# Shaping a minibinder against a hemerythrin domain

The target, a hemerythrin domain-containing protein from the Telluria group: MTTLHEYLADEHRACDAHYLQAEAHIADRDWEAACDAFGRFACALEQHLRGEEALLFPAMEKVLGSGAGPTAVMRMEHQHIRVLVQRMADAIDAHDANACFDHADSLRILMHQHNLKEENVLYPTALHLLGASAQPLLEQLRRQWEQPVGEAA

The starting design, a 90-residue minibinder: MTAEELAEALEELFMGLEEEEAFKAQILIFSFLEEVGKKPNFTLEDALETLEKGREKYRDFWIEEKGASEEEIDEGIEEAKEFLEELFNQ

Folding the sequences together gives this model.
């Protein structure tokens, strides 16, 4: 049985797979394929972030009784990630490989650190805090992940 | 140290997390997440007692969900103690 922690880490791996495809196409200067692959990455990532912001973080904050602490850090980092994603999308549209590589370095570091915090601290904390409520939340997250693009929280 | 200062220090550890420190950070956050709001101030002795209570409370979780060995838990607790000792000696 997949735990909440394992499921969300799998969403990270799915996003990573799209990102790696985009980097490979940028390296080949295949801008049409790079745009397509990066678009899939950005879409999957946005679905992941929205699931956390709409479902996971509020559930944790309800138990903790506060909007501060680990979830506030993650919400702030989501904003930074979105900025870097947009910058890289713009560089791909401009066919500017040097800008893409510079932004990819920043994005890769930020995403690695963000995912490390979630997978090693935040998600285990959520599993512990939510107890029996973790399984219904996992089902909601799974349904939202599988929904068509454009449904926002 | 006030509870607020302790919570801020733990938040700063979390914000700057390195992979090698991930288990230490988990131990500290688990042990203090619910406890920091229960009293306005912590001495080092209070913090170390809170950490030890967390060890007992969460030991089975770390074994079952993280797959940690007893040795890994002991090492993580020692690193968490060192973090608290350094924090309170500032």
């Amino acid at each position: 049985m997949t735990t909440l922690h394992e499921y969300l880490a799998d969403e990270h791996r799915a996003c990573d797979a799209h990102y790696l495809q985009a980097e490979a196409h940028i390296a080949d200067r295949d801008w049409e394929a790079a745009c397509d692959a990066f678009g899939r990455f950005a879409c999957a990532l946005e679905q992941h972030l929205r699931g956390e912001e709409a479902l996971l973080f509020p559930a944790m904050e309800k138990v903790l009784g506060s909007g501060a602490g680990p979830t506030a850090v993650m919400r702030m980092e989501h904003q930074h990630i979105r900025v870097l994603v947009q910058r890289m999308a713009d560089a791909i549209d401009a066919h500017d490989a040097n800008a893409c590589f510079d932004h990819a370095d920043s994005l890769r570091i930020l995403m690695h650190q963000h995912n490390l915090k979630e997978e090693n601290v935040l998600y285990p904390t959520a599993l512990h805090l939510l107890g029996a409520s973790a399984q219904p939340l996992l089902e909601q997250l799974r349904r939202q992940w599988e929904q068509p693009v454009g449904e926002a929280a | 140290m006030t509870a607020e200062e302790l919570a801020e220090a733990l938040e700063e550890l979390f914000m700057g997390l390195e992979e090698e420190e991930a288990f230490k950070a988990q131990i500290l956050i688990f042990s203090f997440l619910e406890e920091v709001g229960k009293k306005p101030n912590f001495t080092l002795e209070d913090a170390l007692e809170t950490l030890e209570k967390g060890r007992e409370k969460y030991r089975d979780f770390w074994i079952e969900e993280k797959g940690a060995s007893e040795e890994e838990i002991d090492e993580g607790i020692e690193e968490a103690k060192e973090f608290l000792e350094e924090l309170f000696n500032q």

The site is helical and largely nonpolar. The binder's first helix lies against target Pro70, Val73, Met74 and Lys117, and the following loop meets Leu116. Its second and third helices cover the target's stretch from Asn120 to Leu129, along with Leu64. Nothing here rests on measurement: every structure and every effect is predicted.

## The contacts from Val73 to His128

Compared with the starting design, does the E11G, L17I version have improved binding? No, predicted binding declines sharply. Binder Glu11 rests on target Val73, and Leu17, in the loop, lies against target Leu116 and Lys117. The variant has no reliable placement, so we can only infer causes: glycine removes a side chain and loosens a helix, while isoleucine crowds the backbone with its branch.

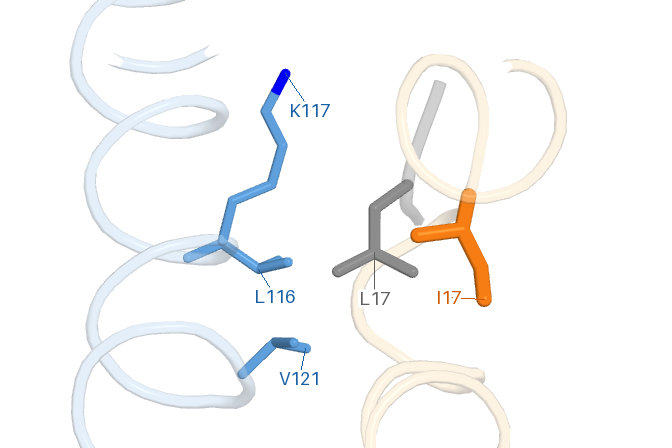
L17I laid onto the earlier design's pose, with the old side chain gray, the new one orange and target Leu116, Lys117 and Val121 blue. These views use one predicted model apiece and draw its polar contacts as dashes; the description keeps to bonds found in a majority of the models.

What do Q26N and F61Y do to affinity? They are predicted to reduce it. Binder Gln26 hydrogen-bonds to the backbone of target Asn120, and Phe61 covers target Pro124 and Leu127. The new contacts are uncertain, but asparagine has less reach, and tyrosine brings a hydroxyl toward a nonpolar surface. Either could matter.

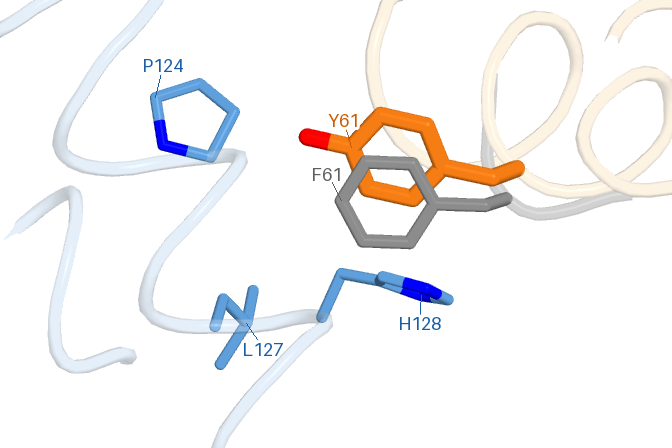
F61Y beside target Pro124, Leu127 and His128.

How would M15F, E19R and E65R change the interaction? They would weaken it greatly, by prediction. Binder Met15 touches target Val73 and makes a backbone hydrogen bond to Lys117, while Glu19 and Glu65 lean on target Leu116 and Leu127. A rigid ring and two charge reversals arrive together, and without a dependable model of the complex we cannot separate them.

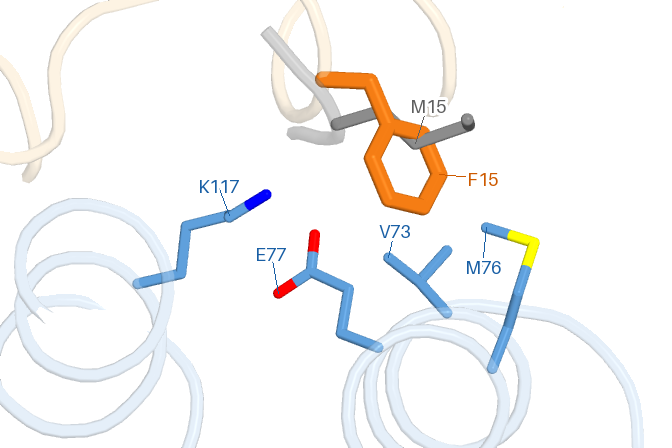
M15F laid onto the earlier design's pose, near target Val73, Met76, Glu77 and Lys117.

Could E18D and F30E weaken the interaction? Unlikely; predicted binding stays similar. Binder residue 18 only grazes target Leu116 in either form. Phe30 lies on target Pro124 and Thr125, whereas Glu30 meets Thr125 and His128 and hydrogen-bonds to the histidine. Meanwhile, binder Gln26 loses its hydrogen bond and Phe61 leaves target Leu127, so gains and losses may cancel. We keep the starting design.

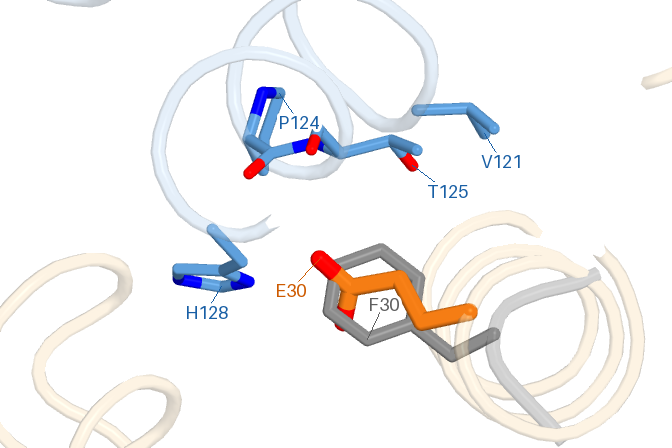
F30E with target Val121, Pro124, Thr125 and His128.

## Around the binder's loop

Is the L17R, E19I variant predicted to strengthen or weaken binding? To weaken it, by a wide margin. Binder Leu17 and Glu19 both touch target Leu116, and Leu17 also touches Lys117. Where the variant sits is unclear. Arginine would bring a positive charge near that lysine, and isoleucine would remove a negative one from the neighborhood, both plausibly unfavorable.

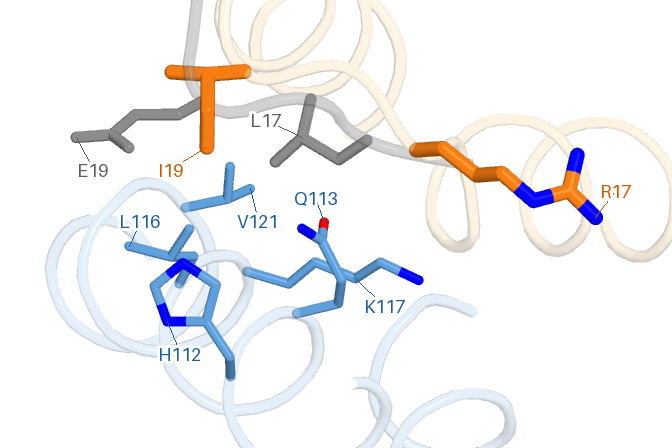
L17R and E19I near target His112, Gln113, Leu116 and Lys117.

Which better describes the M15L, F61W variant, a stronger binder or a weaker one? A much weaker one in the prediction. Both replacements stay hydrophobic, yet no convincing complex emerges. Perhaps shape matters: leucine is less adaptable than binder Met15 against target Val73, and tryptophan needs more room than Phe61 beside target Pro124 and Leu127.

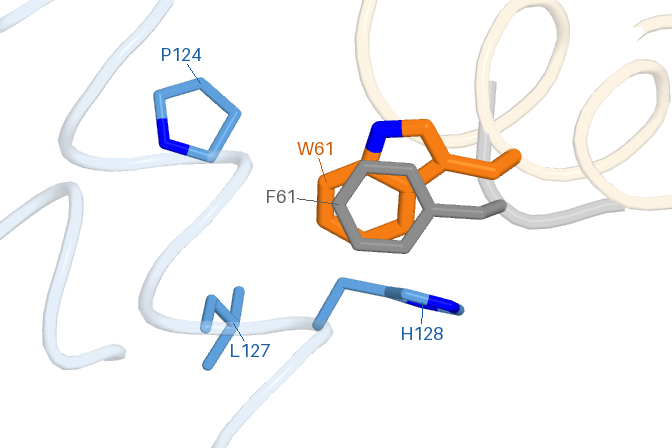
F61W beside target Pro124, Leu127 and His128.

Does the E19W, I29F version improve on the best design so far? No, computed binding declines steeply. Binder Glu19 and Ile29, both in the second helix, rest on target Leu116 and Val121 respectively. Large rings might overfill these contacts, though the variant's position is too uncertain to show a clash.

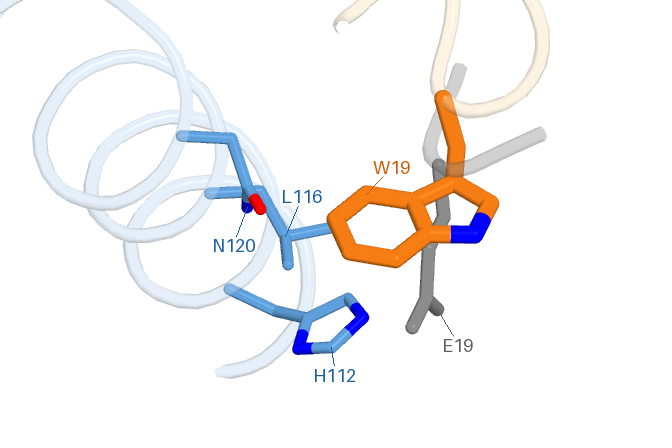
E19W near target His112, Leu116 and Asn120.

## The Met74 patch and the start of the second helix

What do F14Y and E19I do to affinity? They are expected to reduce it greatly. Binder Phe14 nestles among target Pro70, Val73, Met74, Lys117 and Val121, where burying a hydroxyl could be costly. But isoleucine also replaces Glu19 beside target Leu116, as in an earlier trial that fared poorly. With no trustworthy placement, we cannot single out the tyrosine.

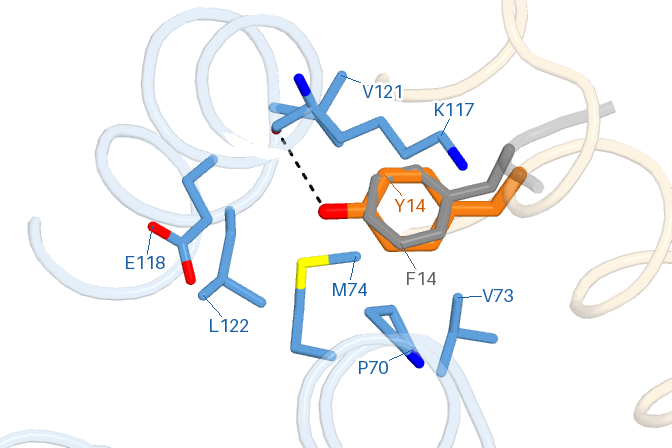
F14Y among target Pro70, Val73, Met74, Lys117 and Val121.

How would F14W and K66A change the interaction? They would weaken the predicted binding. Binder Lys66, in the third helix, merely brushes target Asn120, so alanine gives up little direct contact. Suspicion falls on tryptophan, which may fit the hollow around binder Phe14 poorly, but the modelled complex is too doubtful to confirm this.

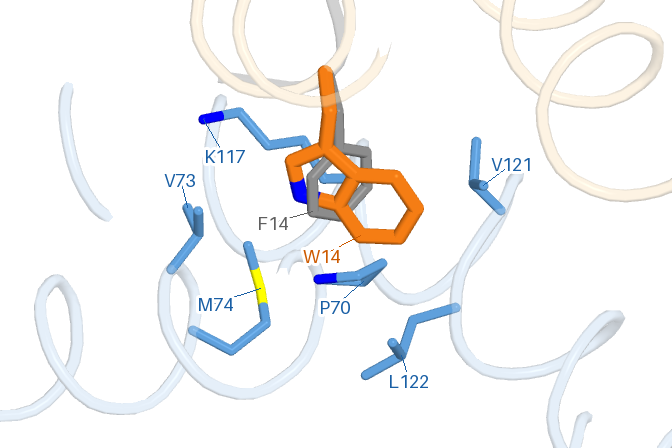
F14W among target Pro70, Val73, Met74, Val121 and Leu122.

Could E19P and Q26M weaken the interaction? Yes, the predicted loss is large. Proline replaces binder Glu19 beside target Leu116 and constrains the backbone where the second helix begins. Methionine cannot reproduce Gln26's hydrogen bond to target Asn120, although it offers nonpolar surface. The variant finds no clear seat, leaving the role of each unresolved.

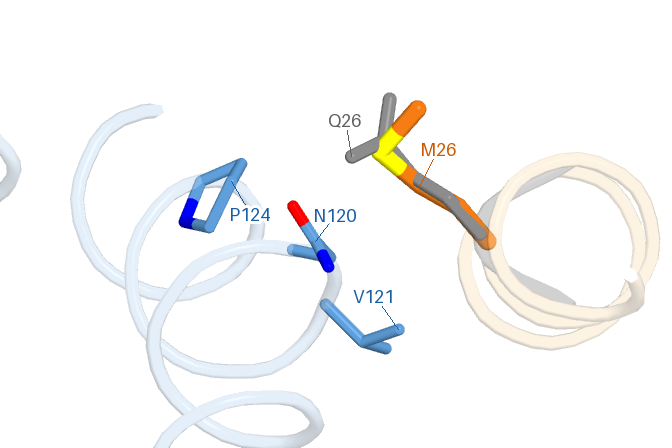
Q26M with target Asn120, Val121 and Pro124.

## The His128 and Leu64 side

Is the F30I, V36L variant predicted to strengthen or weaken binding? To strengthen it. In the binder's second helix, Phe30 covers target Pro124 and Thr125, while Ile30 settles on Thr125 and His128. Residue 36 has no lasting target contact in either form. Isoleucine may fit more neatly, or leucine may steady the helix; the contacts do not decide. Both are carried forward.

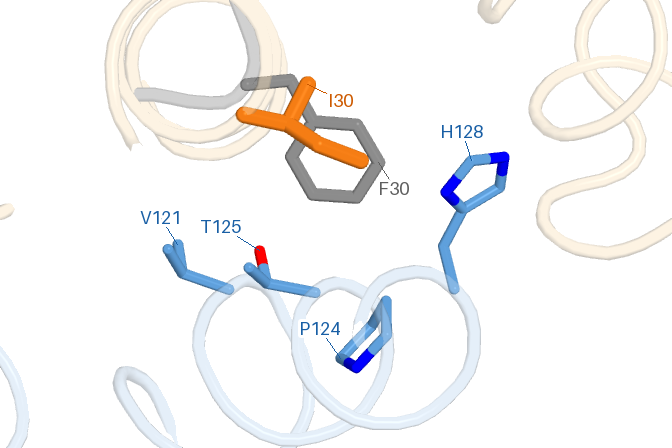
F30I with target Val121, Pro124, Thr125 and His128.

Add G37K, Y58D and K66M: is the result a stronger binder than the best design so far, or a weaker one? A far stronger one, as modelled. Binder Gly37 makes no persistent contact, but Lys37 lies along target Leu64 and hydrogen-bonds to the backbones of Val63 and Leu64. Asp58 keeps Tyr58's contact with target His128 and adds a hydrogen bond. Met66 touches target Pro124, as Lys66 does by this stage, and also reaches His5.

Elsewhere, binder Gln26 and Leu33 gain contact with target Pro124 and Leu129 respectively, while Glu34 leaves Leu129. Polar anchors around a nonpolar center are a plausible explanation, but the three replacements share the credit, and all are kept.

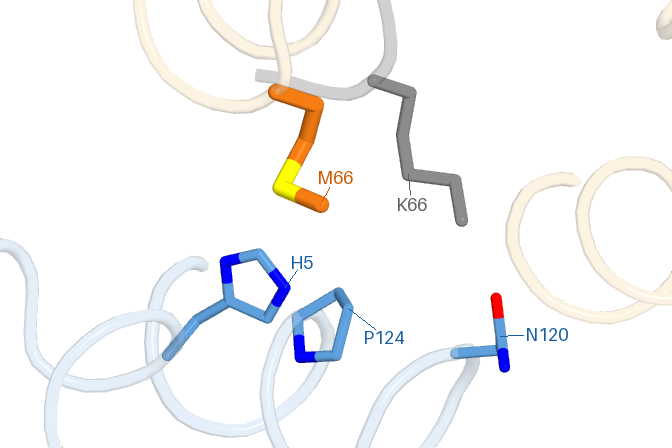
K66M with target His5, Asn120 and Pro124.

## Across the helical face

Does the E11G, E19D version improve on this new best design? No, predicted binding declines. Binder Glu11's light touch on target Gly69 and Val73 disappears, Asp19 still meets target Leu116, and Ile29 gains contact with target Val121. Such small shifts explain little. Glycine may destabilize the first helix, or the shorter acid may serve less well.

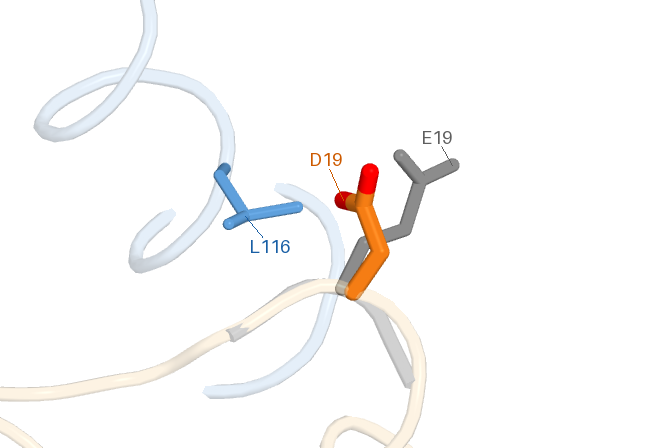
E19D beside target Leu116.

What do F14L and F61V do to affinity? They reduce predicted affinity greatly. Binder Leu14 keeps Phe14's target partners and adds a backbone hydrogen bond to Lys117. Val61, however, loses Phe61's hold on target Leu127 and His128. Binder Glu11 gains contact with target Gly69, and Lys37 loses its bond to Leu64. The gap at 61 is the obvious suspect, though leucine may also fill its hollow less completely.

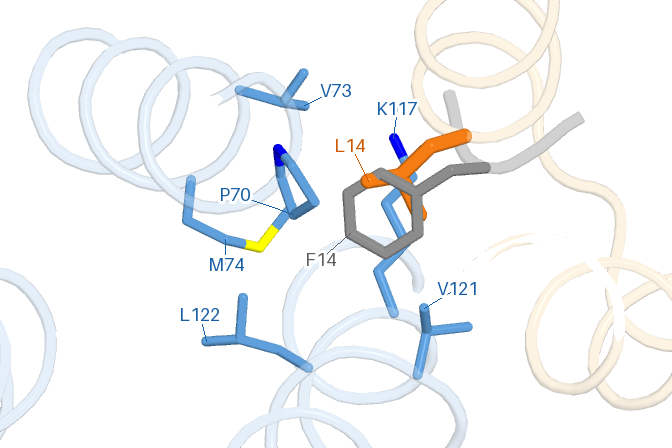
F14L among target Pro70, Val73, Met74, Lys117 and Val121.

How would Q26L and L33H change the interaction? They are computed to strengthen it. Binder Gln26 touches target Pro124 and bonds to the Asn120 backbone; Leu26 gives up that bond and spreads over Val121, Pro124 and Thr125. His33 keeps Leu33's contacts with target Leu64 and Leu129. Binder Glu11 gains target Gly69, while Lys37 lets go of Leu64. Broader nonpolar packing at 26 may outweigh the lost bonds, although histidine could contribute too. Both replacements stay.

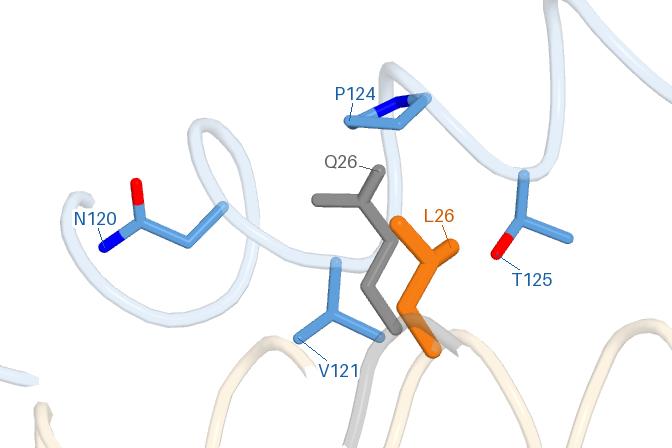
Q26L with target Asn120, Val121, Pro124 and Thr125.

Could F14H and D58V weaken the interaction? Yes, they are predicted to weaken it severely. Histidine puts a smaller, polar ring in place of binder Phe14, whose mostly nonpolar surroundings now include target Leu122. Valine cannot make Asp58's hydrogen bond to target His128. Both are plausible costs, but the variant cannot be placed with confidence, and neither is kept.

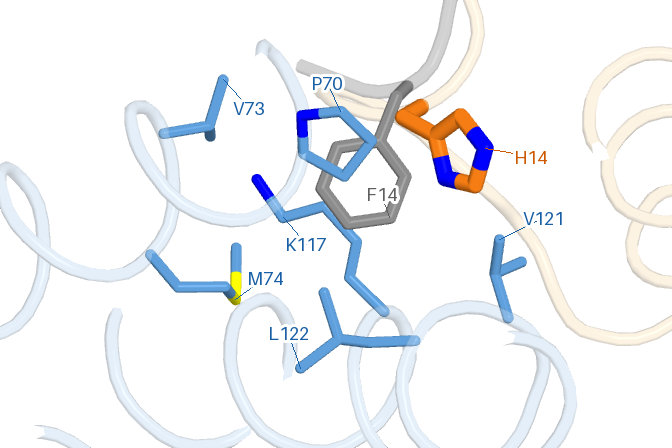
F14H laid onto the earlier design's pose, among target Pro70, Val73, Met74, Val121 and Leu122.

## The whole interface

The best design overall carries Q26L, F30I, L33H, V36L, G37K, Y58D and K66M. Its interface is modelled confidently, and it is predicted to bind far better than the start.

Its sequence: MTAEELAEALEELFMGLEEEEAFKALILIISFHEELKKKPNFTLEDALETLEKGREKDRDFWIEEMGASEEEIDEGIEEAKEFLEELFNQ

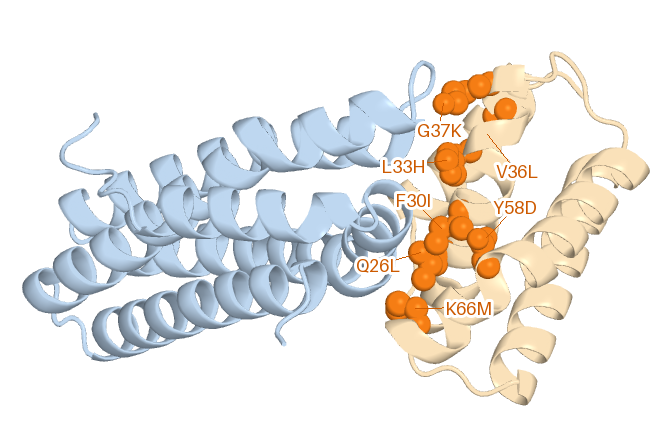
The final complex, with the target pale blue, the binder pale orange and the side chains that differ from the start as orange spheres.

So what does this target want from a binder? Replacements always come in groups here, so preferences at single positions are inferences. The predictions favor phenylalanine at binder position 14, in the hollow by target Val73, Met74 and Val121, and at 61, against target Leu127 and His128. They also favor keeping binder Glu11, Met15, Leu17 and Glu19 along target Val73, Leu116 and Lys117.

Over the target's Val121 to His128 stretch, they favor medium-sized nonpolar side chains: binder Leu26, Ile30 and Met66. At the margins they favor polar groups with partners, namely binder Asp58 for target His128 and Lys37 for the backbone of target Val63. Binder His33 is accommodated against target Leu64 and Leu129.

They argue against glycine at binder position 11, against disturbing the loop region from 15 to 19 beyond a mild change at 18, and against making either key phenylalanine larger, smaller or more polar.